# Nanobody variants against a Pseudonocardiaceae putative transferase

The starting design was a 121-residue nanobody (VHH) modelled against a putative transferase from Pseudonocardiaceae, possibly a single domain of that protein. All structures and binding changes here are computational predictions, not observations.

Target sequence: MCEDLRQAYDDPLGAEAANWLDRVEWLRANGDSLLDVRFRVPESVLLESVAEPGEEGWATTVRRLHRTDGPGWSHEVDELATRLLAGCQGALPLEDLIVLLAAAQGLEPEELAEAALPVVRELVRHGMLLPAA

Starting nanobody: QVQLVESGGGLVQAGGSLRLSCTASGYIEGINILAWYRQAPGKERELVAAIDNALFTLYADSVKGRFTISRDNTKNTVSLQMDSLKPEDTAVYYCNALKRMRGHFDRANFWGQGTQVTVSS

The two are predicted to dock like this:
């Protein structure tokens, strides 16, 4: 039931709920063509890194994305996902970014895509990754 | 078969500039992305910049604002203007071409031989 969300449309929580619904609907309509999309990471998204002492200095143990302008959602990402997202600058389609990263790393692009697409979908839902115009 | 030849590397002091150039020859129809990668000793090869056939560009965060990729389709040349160079930019720089083939991820990857860039403090 979305009754509370409708009554809240004129306040900050209502606006975020409407934006969430827009993102979910966009994913429903475009989820089979994500590889053709030129994604960007909004400026309000921060990457938080947690490190622990290691034998050769500080070793990163967690990488987490979160929004400064949202409801506090966070999403843990690994190093390969982080490198892919760094390329999401609204310029190249996701497919091309995956091929470029796979070439640099000696990875199979199909396997990288299979791992990345669920992460991409979740980041879109949370407003951490958006289609560019 | 595509051949890529890089030029323009060398030794430069920090704060200086270099311009790398890469010329593609052979069966070049279907190339949709040209890119520069770099690899420092003991490090993995990393993407520096890329440019597609519609001239959209992508840069690594570490070089954004300092490096400019450009493409001249009449000469089949991609260039990387590197300004405000830092010792951390020291690496072998490789030209890369992605040629569109059949299939979704079916890209032919072509690499140049690499050109050394050394930035001294």
């Amino acid at each position: 039931m979305c009754e509370d969300l409708r009554q809240a449309y004129d306040d900050p929580l209502g606006a975020e709920a409407a934006n969430w619904l827009d993102r979910v609907e966009w994913l429903r309509a475009n989820g089979d063509s994500l590889l053709d999309v030129r994604f960007r990471v909004p400026e309000s998204v921060l990457l938080e890194s947690v490190a622990e002492p290691g034998e050769e200095g500080w070793a990163t143990t967690v990488r987490r994305l979160h929004r400064t302008d949202g409801p506090g959602w966070s999403h843990e990402v690994d190093e390969l996902a982080t490198r892919l997202l760094a390329g999401c600058q609204g310029a190249l389609p996701l497919e091309d970014l995956i091929v470029l990263l796979a070439a640099a790393q000696g990875l199979e692009p199909e396997e990288l895509a299979e791992a990345a697409l669920p992460v991409v979908r979740e980041l879109v839902r949370h407003g951490m990754l958006l289609p560019a115009a | 078969q595509v051949q890529l030849v890089e030029s323009g590397g060398g030794l430069v002091q920090a704060g200086g500039s270099l311009r790398l150039s890469c010329t593609a020859s052979g069966y070049i129809e279907g190339i949709n992305i040209l890119a520069w990668y770099r690899q420092a000793p003991g490090k993995e090869r990393e993407l520096v910049a890329a440019i597609d056939n519609a001239l959209f560009t992508l840069y690594a965060d570490s070089v954004k604002g300092r490096f400019t990729i450009s493409r001249d389709n009449t000469k089949n040349t991609v260039s990387l203007q590197m300004d405000s160079l830092k010792p951390e930019d020291t690496a072998v720089y490789y030209c890369n071409a992605l040629k569109r083939m059949r299939g979704h991820f079916d890209r032919a990857n072509f690499w140049g031989q690499g050109t050394q860039v050394t930035v001294s403090s």

Numbering runs sequentially along each chain, without an antibody scheme.

The nanobody sat against a largely helical surface. In CDR1, Ile33 packed against target Asp96 and Leu100, while CDR2's Asp52 and Phe56 met target loop residues Leu92 and Ala91, respectively. In CDR3, His104 touched target Leu35 and hydrogen-bonded to Glu95, and Arg107 formed salt bridges with target Glu95 and Asp96. Phe105 lay among target Leu35, Glu95, Ile98, Val99, Pro109, Glu110 and Ala113.

Each variant was built on, and compared with, the best design so far, called the incumbent.

## 1. Asn32Arg + Leu58Tyr

This pair was predicted to leave binding about unchanged. In CDR1, Asn32 had only grazed target Asp96, whereas arginine formed a salt bridge with it. In CDR2, tyrosine reached target Gly87, where leucine had lacked a steady partner. The added contacts brought no net benefit, and the starting design remained the incumbent.

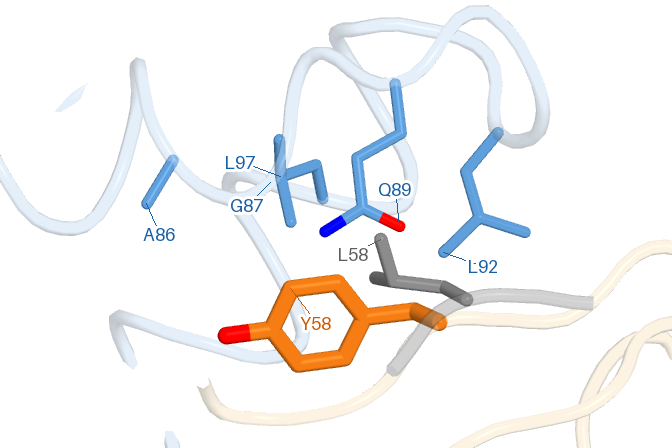
Leu58Tyr near target Gly87, Gln89 and Leu92, with the old side chain gray, the new one orange and target residues blue. Throughout, dashed lines are the polar contacts of just the one model drawn; the description keeps to bonds found in a majority of the models.

## 2. Ile31Phe + Ile33Leu

These CDR1 replacements were computed to be favorable and were carried forward. Neither residue at position 31 engaged the target steadily, and Leu33 packed against target Asp96 and Leu100 just as isoleucine had. Binder His104 lost its contact with target Leu35. Leucine's different branching may have fitted better, but the contacts did not explain the gain.

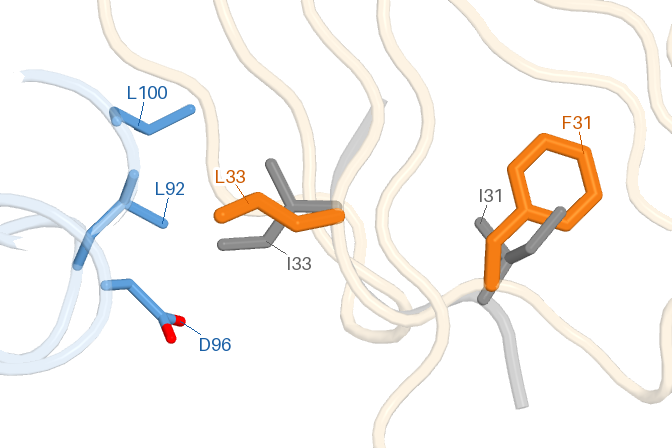
Ile33Leu and Ile31Phe with target Leu92, Asp96 and Leu100.

## 3. Leu58Met + Arg100Lys

The model predicted that this combination would boost binding, making it the new incumbent. Leu58 had by now settled against target Gly87, Gln89 and Leu92; methionine kept Gly87 and Leu92. Position 100 in CDR3 made no steady contact before or after. Flexible methionine may have suited the target loop, though neither replacement could be credited alone.

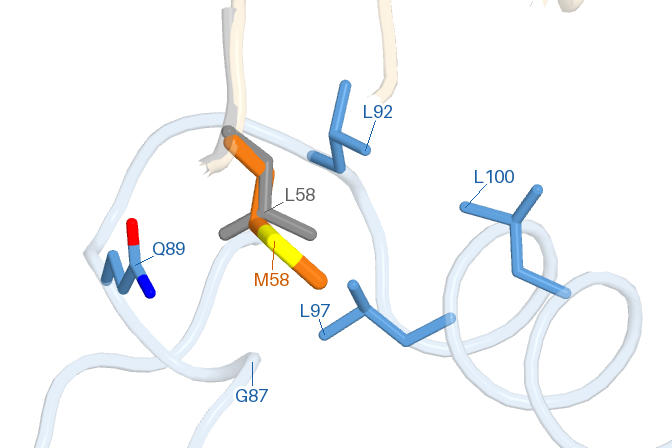
Leu58Met beside target Gly87, Gln89 and Leu92.

## 4. Asn32Arg + Leu33Asp

This variant was computed to be unfavorable and was dropped. Arg32 again bridged to target Asp96, but Asp33 put a negative charge beside that same carboxylate and gave up leucine's contact with target Leu100. Binder Tyr37 and Leu98 took over from Ala50 against that leucine, and binder Lys100 paired with target Glu95. Repulsion and lost hydrophobic packing at position 33 probably outweighed these gains.

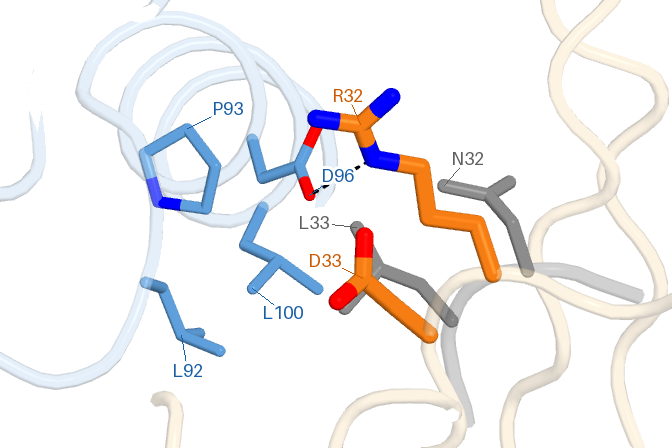
Leu33Asp and Asn32Arg near target Asp96 and Leu100.

## 5. Phe56His + Phe105Tyr

Together these were computed to be roughly neutral, so the incumbent stood. His56 kept phenylalanine's contact with target Ala91 but lost one with Arg38. Tyr105 retained most of its neighbors while leaving target Ile98 and Val99, suggesting that the site could accommodate a hydroxyl on a large ring.

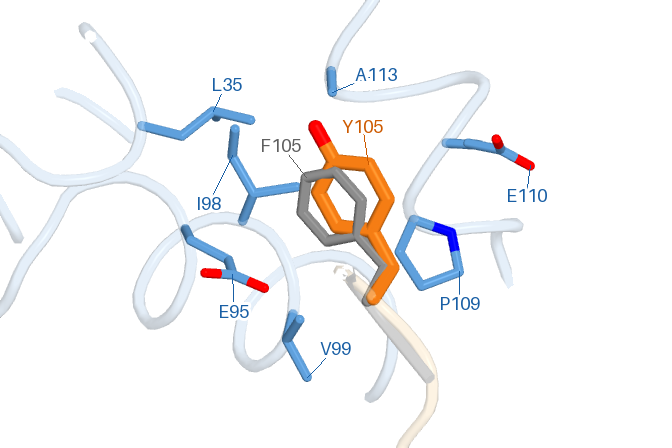
Phe105Tyr among target Leu35, Glu95, Ile98, Val99, Pro109, Glu110 and Ala113.

## 6. His104Arg + Phe105Lys

The two replacements were predicted to diminish binding sharply and were discarded. Neither new side chain held a steady contact, so His104's hydrogen bond to target Glu95 and all of Phe105's packing disappeared. Binder Phe56 also left target Ala91, and binder Arg107 lost its bridge to Asp96. Despite the acids nearby, lysine was probably a poor substitute for a ring in a partly hydrophobic site.

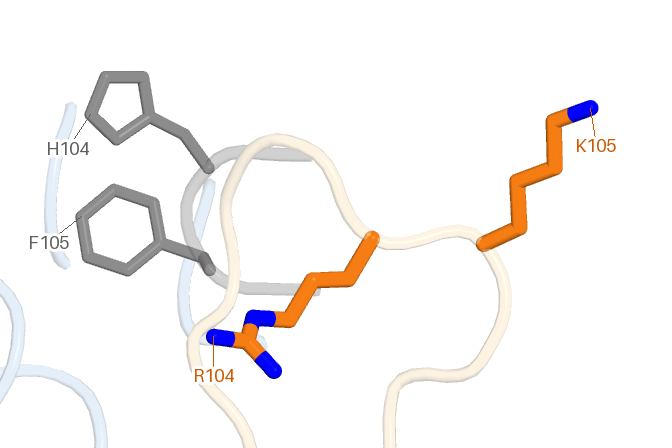
Phe105Lys and His104Arg, with the old binder laid onto the new pose and no target residue close enough to draw.

## 7. Leu33Asp + Phe56Asp

Introducing both aspartates was computed to be highly unfavorable, and the incumbent was kept. Asp33 lost leucine's packing and again faced the like charge of target Asp96. Asp56 only brushed target Ala91 and Leu92, where phenylalanine had rested on Arg38 and Ala91. The nanobody shifted, plausibly because two nonpolar supports had gone at once.

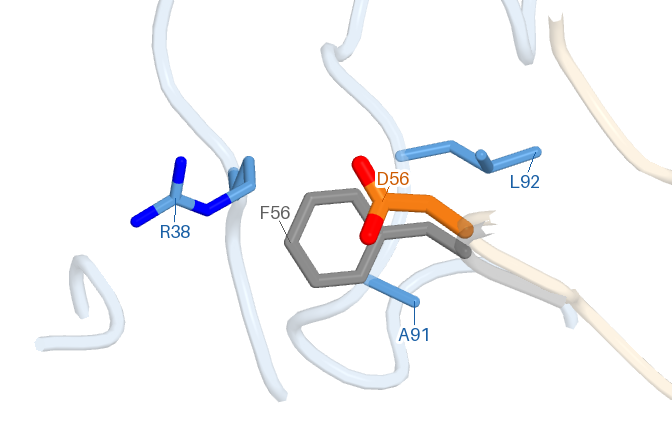
Phe56Asp near target Arg38, Ala91 and Leu92.

## 8. Leu33Ile + Phe105Gly

A large drop in binding was predicted for this variant, which was not retained. Ile33 kept target Asp96 and Leu100 and added Val99, but glycine, having no side chain, preserved none of Phe105's contacts. The pose moved, and binder Arg107 lost both salt bridges despite new packing by binder Leu98 and Lys100. This suggested that bulk at position 105 helped hold CDR3 in place.

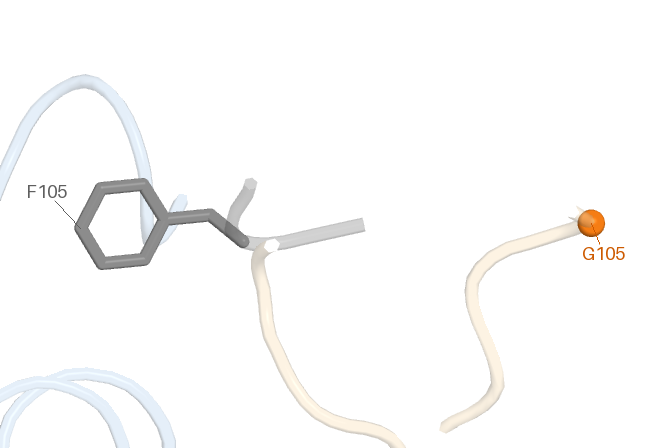
Phe105Gly, with the old binder laid onto the new pose and no target residue near enough to show.

## 9. Asn32Lys + Leu33His

This pair was predicted to diminish binding and was set aside. Lys32 formed a salt bridge with target Asp96 that asparagine had lacked. His33 hydrogen-bonded to the same residue while keeping leucine's packing partners. The contacts alone did not explain the loss, although burying polar groups costs hydration that new bonds do not always repay.

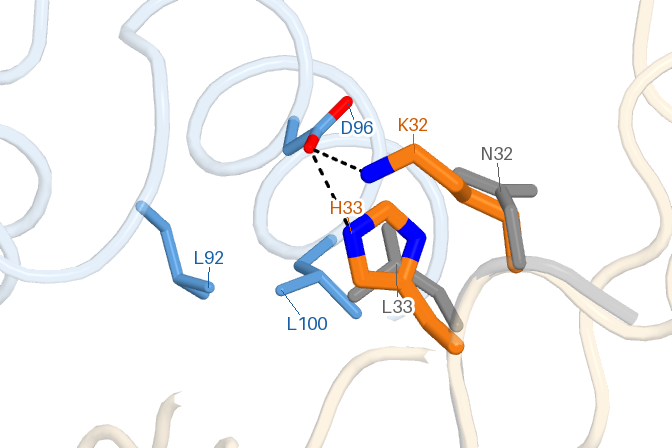
Leu33His and Asn32Lys with target Leu92, Asp96 and Leu100.

## 10. Asp52Phe + His104Met

These replacements were computed to be strongly unfavorable, leaving the incumbent in place. Phe52 kept contact with target Leu92 and removed a like charge near Asp96, while Met104 traded the hydrogen bond to target Glu95 for packing on Leu35. Binder Phe56 gained loop contacts, but binder Leu33 left target Asp96, and framework Tyr37 lost target Ala104 and its hydrogen bond to the Leu100 backbone. The bulkier ring, the missing polar group at 104, or both may have been responsible.

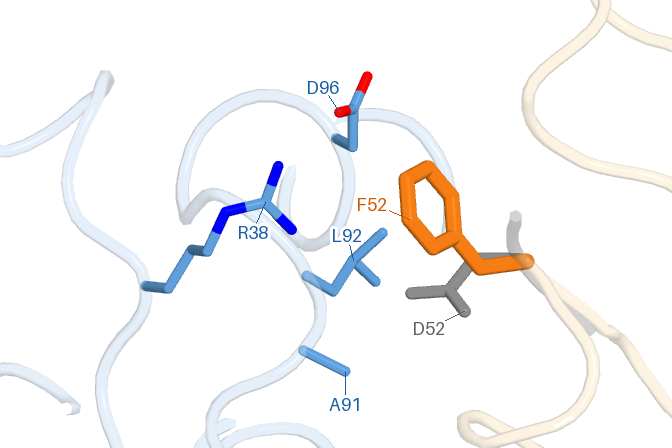
Asp52Phe near target Arg38, Ala91, Leu92 and Asp96, with the old binder laid onto the new pose.

## 11. Ala35Tyr + Asn109Tyr

The two tyrosines were predicted to diminish binding greatly and were not kept. Tyr35 in CDR1 packed against target Leu100, which alanine had merely skimmed. Position 109 in CDR3 exchanged a faint contact with target Ala103 for one with Val99. The pose shifted, bringing new packing by binder Leu47, Phe56 and Met58 but again costing Tyr37 its hydrogen bond. There may have been too little room for the added bulk.

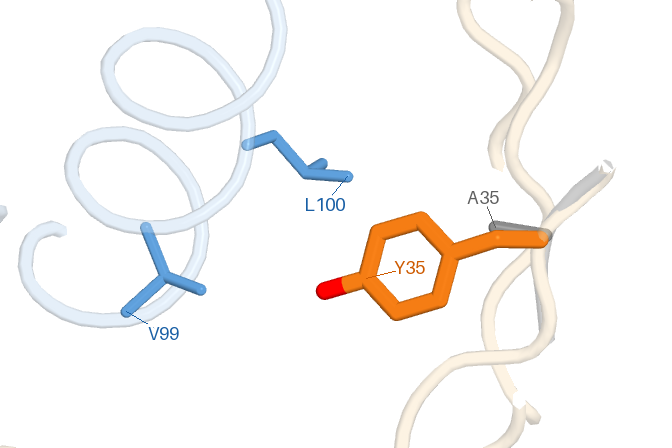
Ala35Tyr near target Val99 and Leu100, with the old binder laid onto the new pose.

## 12. His104Arg + Phe105Leu

This combination was predicted to boost binding and became the incumbent. In place of histidine's hydrogen bond, Arg104 formed salt bridges with target Asp36 and Glu95 and packed against Leu35. Leu105 covered less than phenylalanine but held target Glu95, Val99, Pro109 and Glu110; binder Phe56 lost target Ala91. Variant 6 differed only in having lysine at 105, so arginine apparently needed a hydrophobic neighbor to reach the acids.

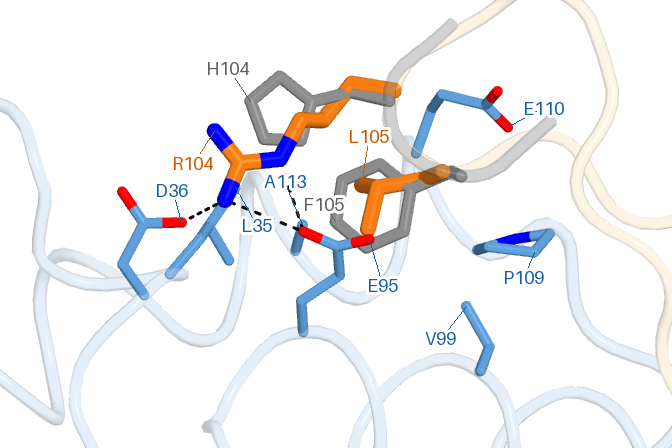
Phe105Leu and His104Arg with target Leu35, Asp36, Glu95, Val99, Pro109 and Glu110.

## 13. Gly30Ile + Arg107Tyr

Little change in binding was computed, and the incumbent stayed. Position 30 in CDR1 remained without a steady partner. Tyr107 gave up both salt bridges but hydrogen-bonded to target Asp96 and packed against Glu95 and Val99. Binder Leu105 gained target Leu35 and a backbone hydrogen bond to Glu95, and binder Phe56 regained Ala91. These contacts may have offset the lost charge pairing.

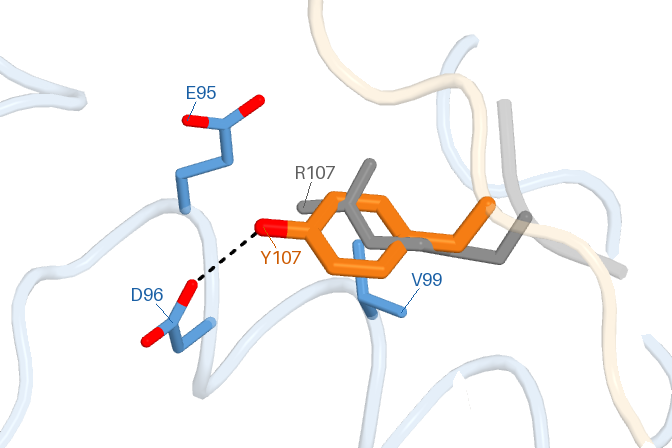
Arg107Tyr beside target Glu95, Asp96 and Val99.

## 14. Ala35Glu + Arg107Gln

This variant was computed to be markedly unfavorable and was dropped. The model could not place it reliably, so its contacts were unknown. Glutamate added charge where alanine had sat near target Leu100, and glutamine lacked arginine's charge for target Glu95 and Asp96. Either could have undermined the interface.

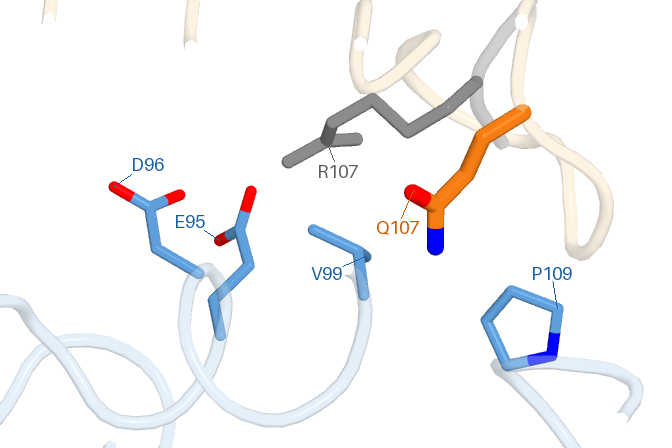
Arg107Gln near target Glu95, Asp96 and Val99, with the variant laid onto the earlier design's pose.

## 15. Leu33Ile + Arg104Phe

Binding was predicted to diminish steeply with this pair, which was not adopted. Ile33 kept leucine's partners, but Phe104 retained only target Leu35 and lost the bridges to Asp36 and Glu95. Binder Met58 gained target Gln89, while binder Ala50 left Leu100. The missing salt bridges were the likeliest cause, though isoleucine may have contributed.

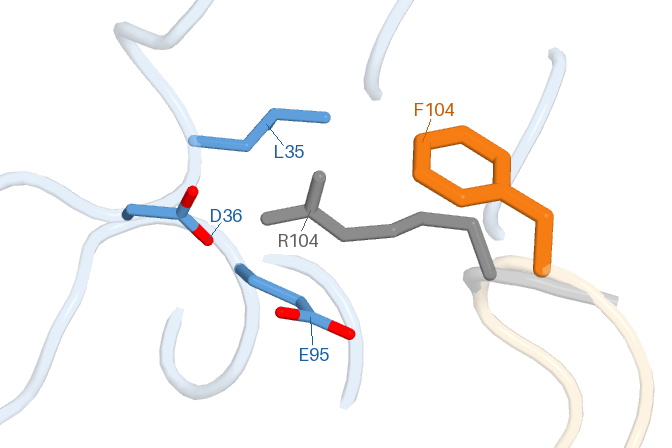
Arg104Phe near target Leu35, Asp36 and Glu95.

## The best design

Variant 12 was best overall, carrying Ile31Phe + Ile33Leu + Leu58Met + Arg100Lys + His104Arg + Phe105Leu. It was predicted to bind far better than the starting design, with moderate confidence in the modelled interface.

Its sequence: QVQLVESGGGLVQAGGSLRLSCTASGYIEGFNLLAWYRQAPGKERELVAAIDNALFTMYADSVKGRFTISRDNTKNTVSLQMDSLKPEDTAVYYCNALKKMRGRLDRANFWGQGTQVTVSS

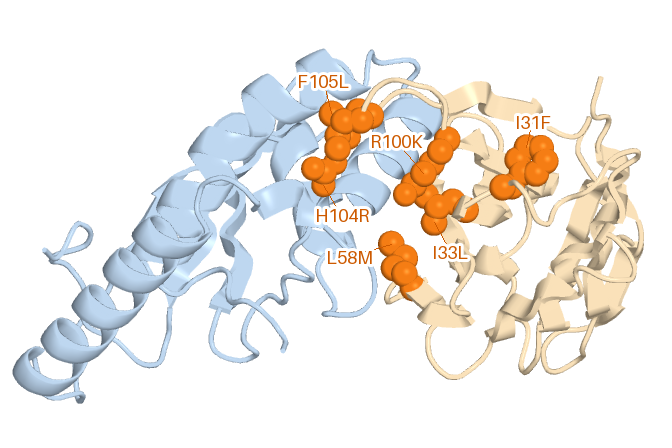
The whole final complex, with the target pale blue, the binder pale orange and side chains that differ from the start as orange spheres.

## What this target wants from a binder

The predictions favored nonpolar cover for target Val99 and Leu100, alongside partners for the acidic Asp36, Glu95 and Asp96. Because replacements came in pairs, most single-position preferences remain inferences.

In CDR3, they favored arginine at 104 beside a substantial hydrophobic residue at 105, best represented by leucine. Phenylalanine or tyrosine at 105 served alongside His104. Position 107 suited a large side chain able to bond with target Asp96, either arginine or tyrosine.

Around target Leu100, the preferred design had leucine at 33, small alanine at 35 and an intact hydrogen bond from framework Tyr37. Binder Leu47, Ala50 and Leu98 added packing there, while Asp52 and Met58 met target Leu92.

The predictions argued against aspartate or histidine at 33, bulk or charge at 35, purely nonpolar residues at 104, and lysine or glycine at 105. An extra salt bridge from position 32 never came with a predicted gain, and new contacts did not make up for a displaced pose.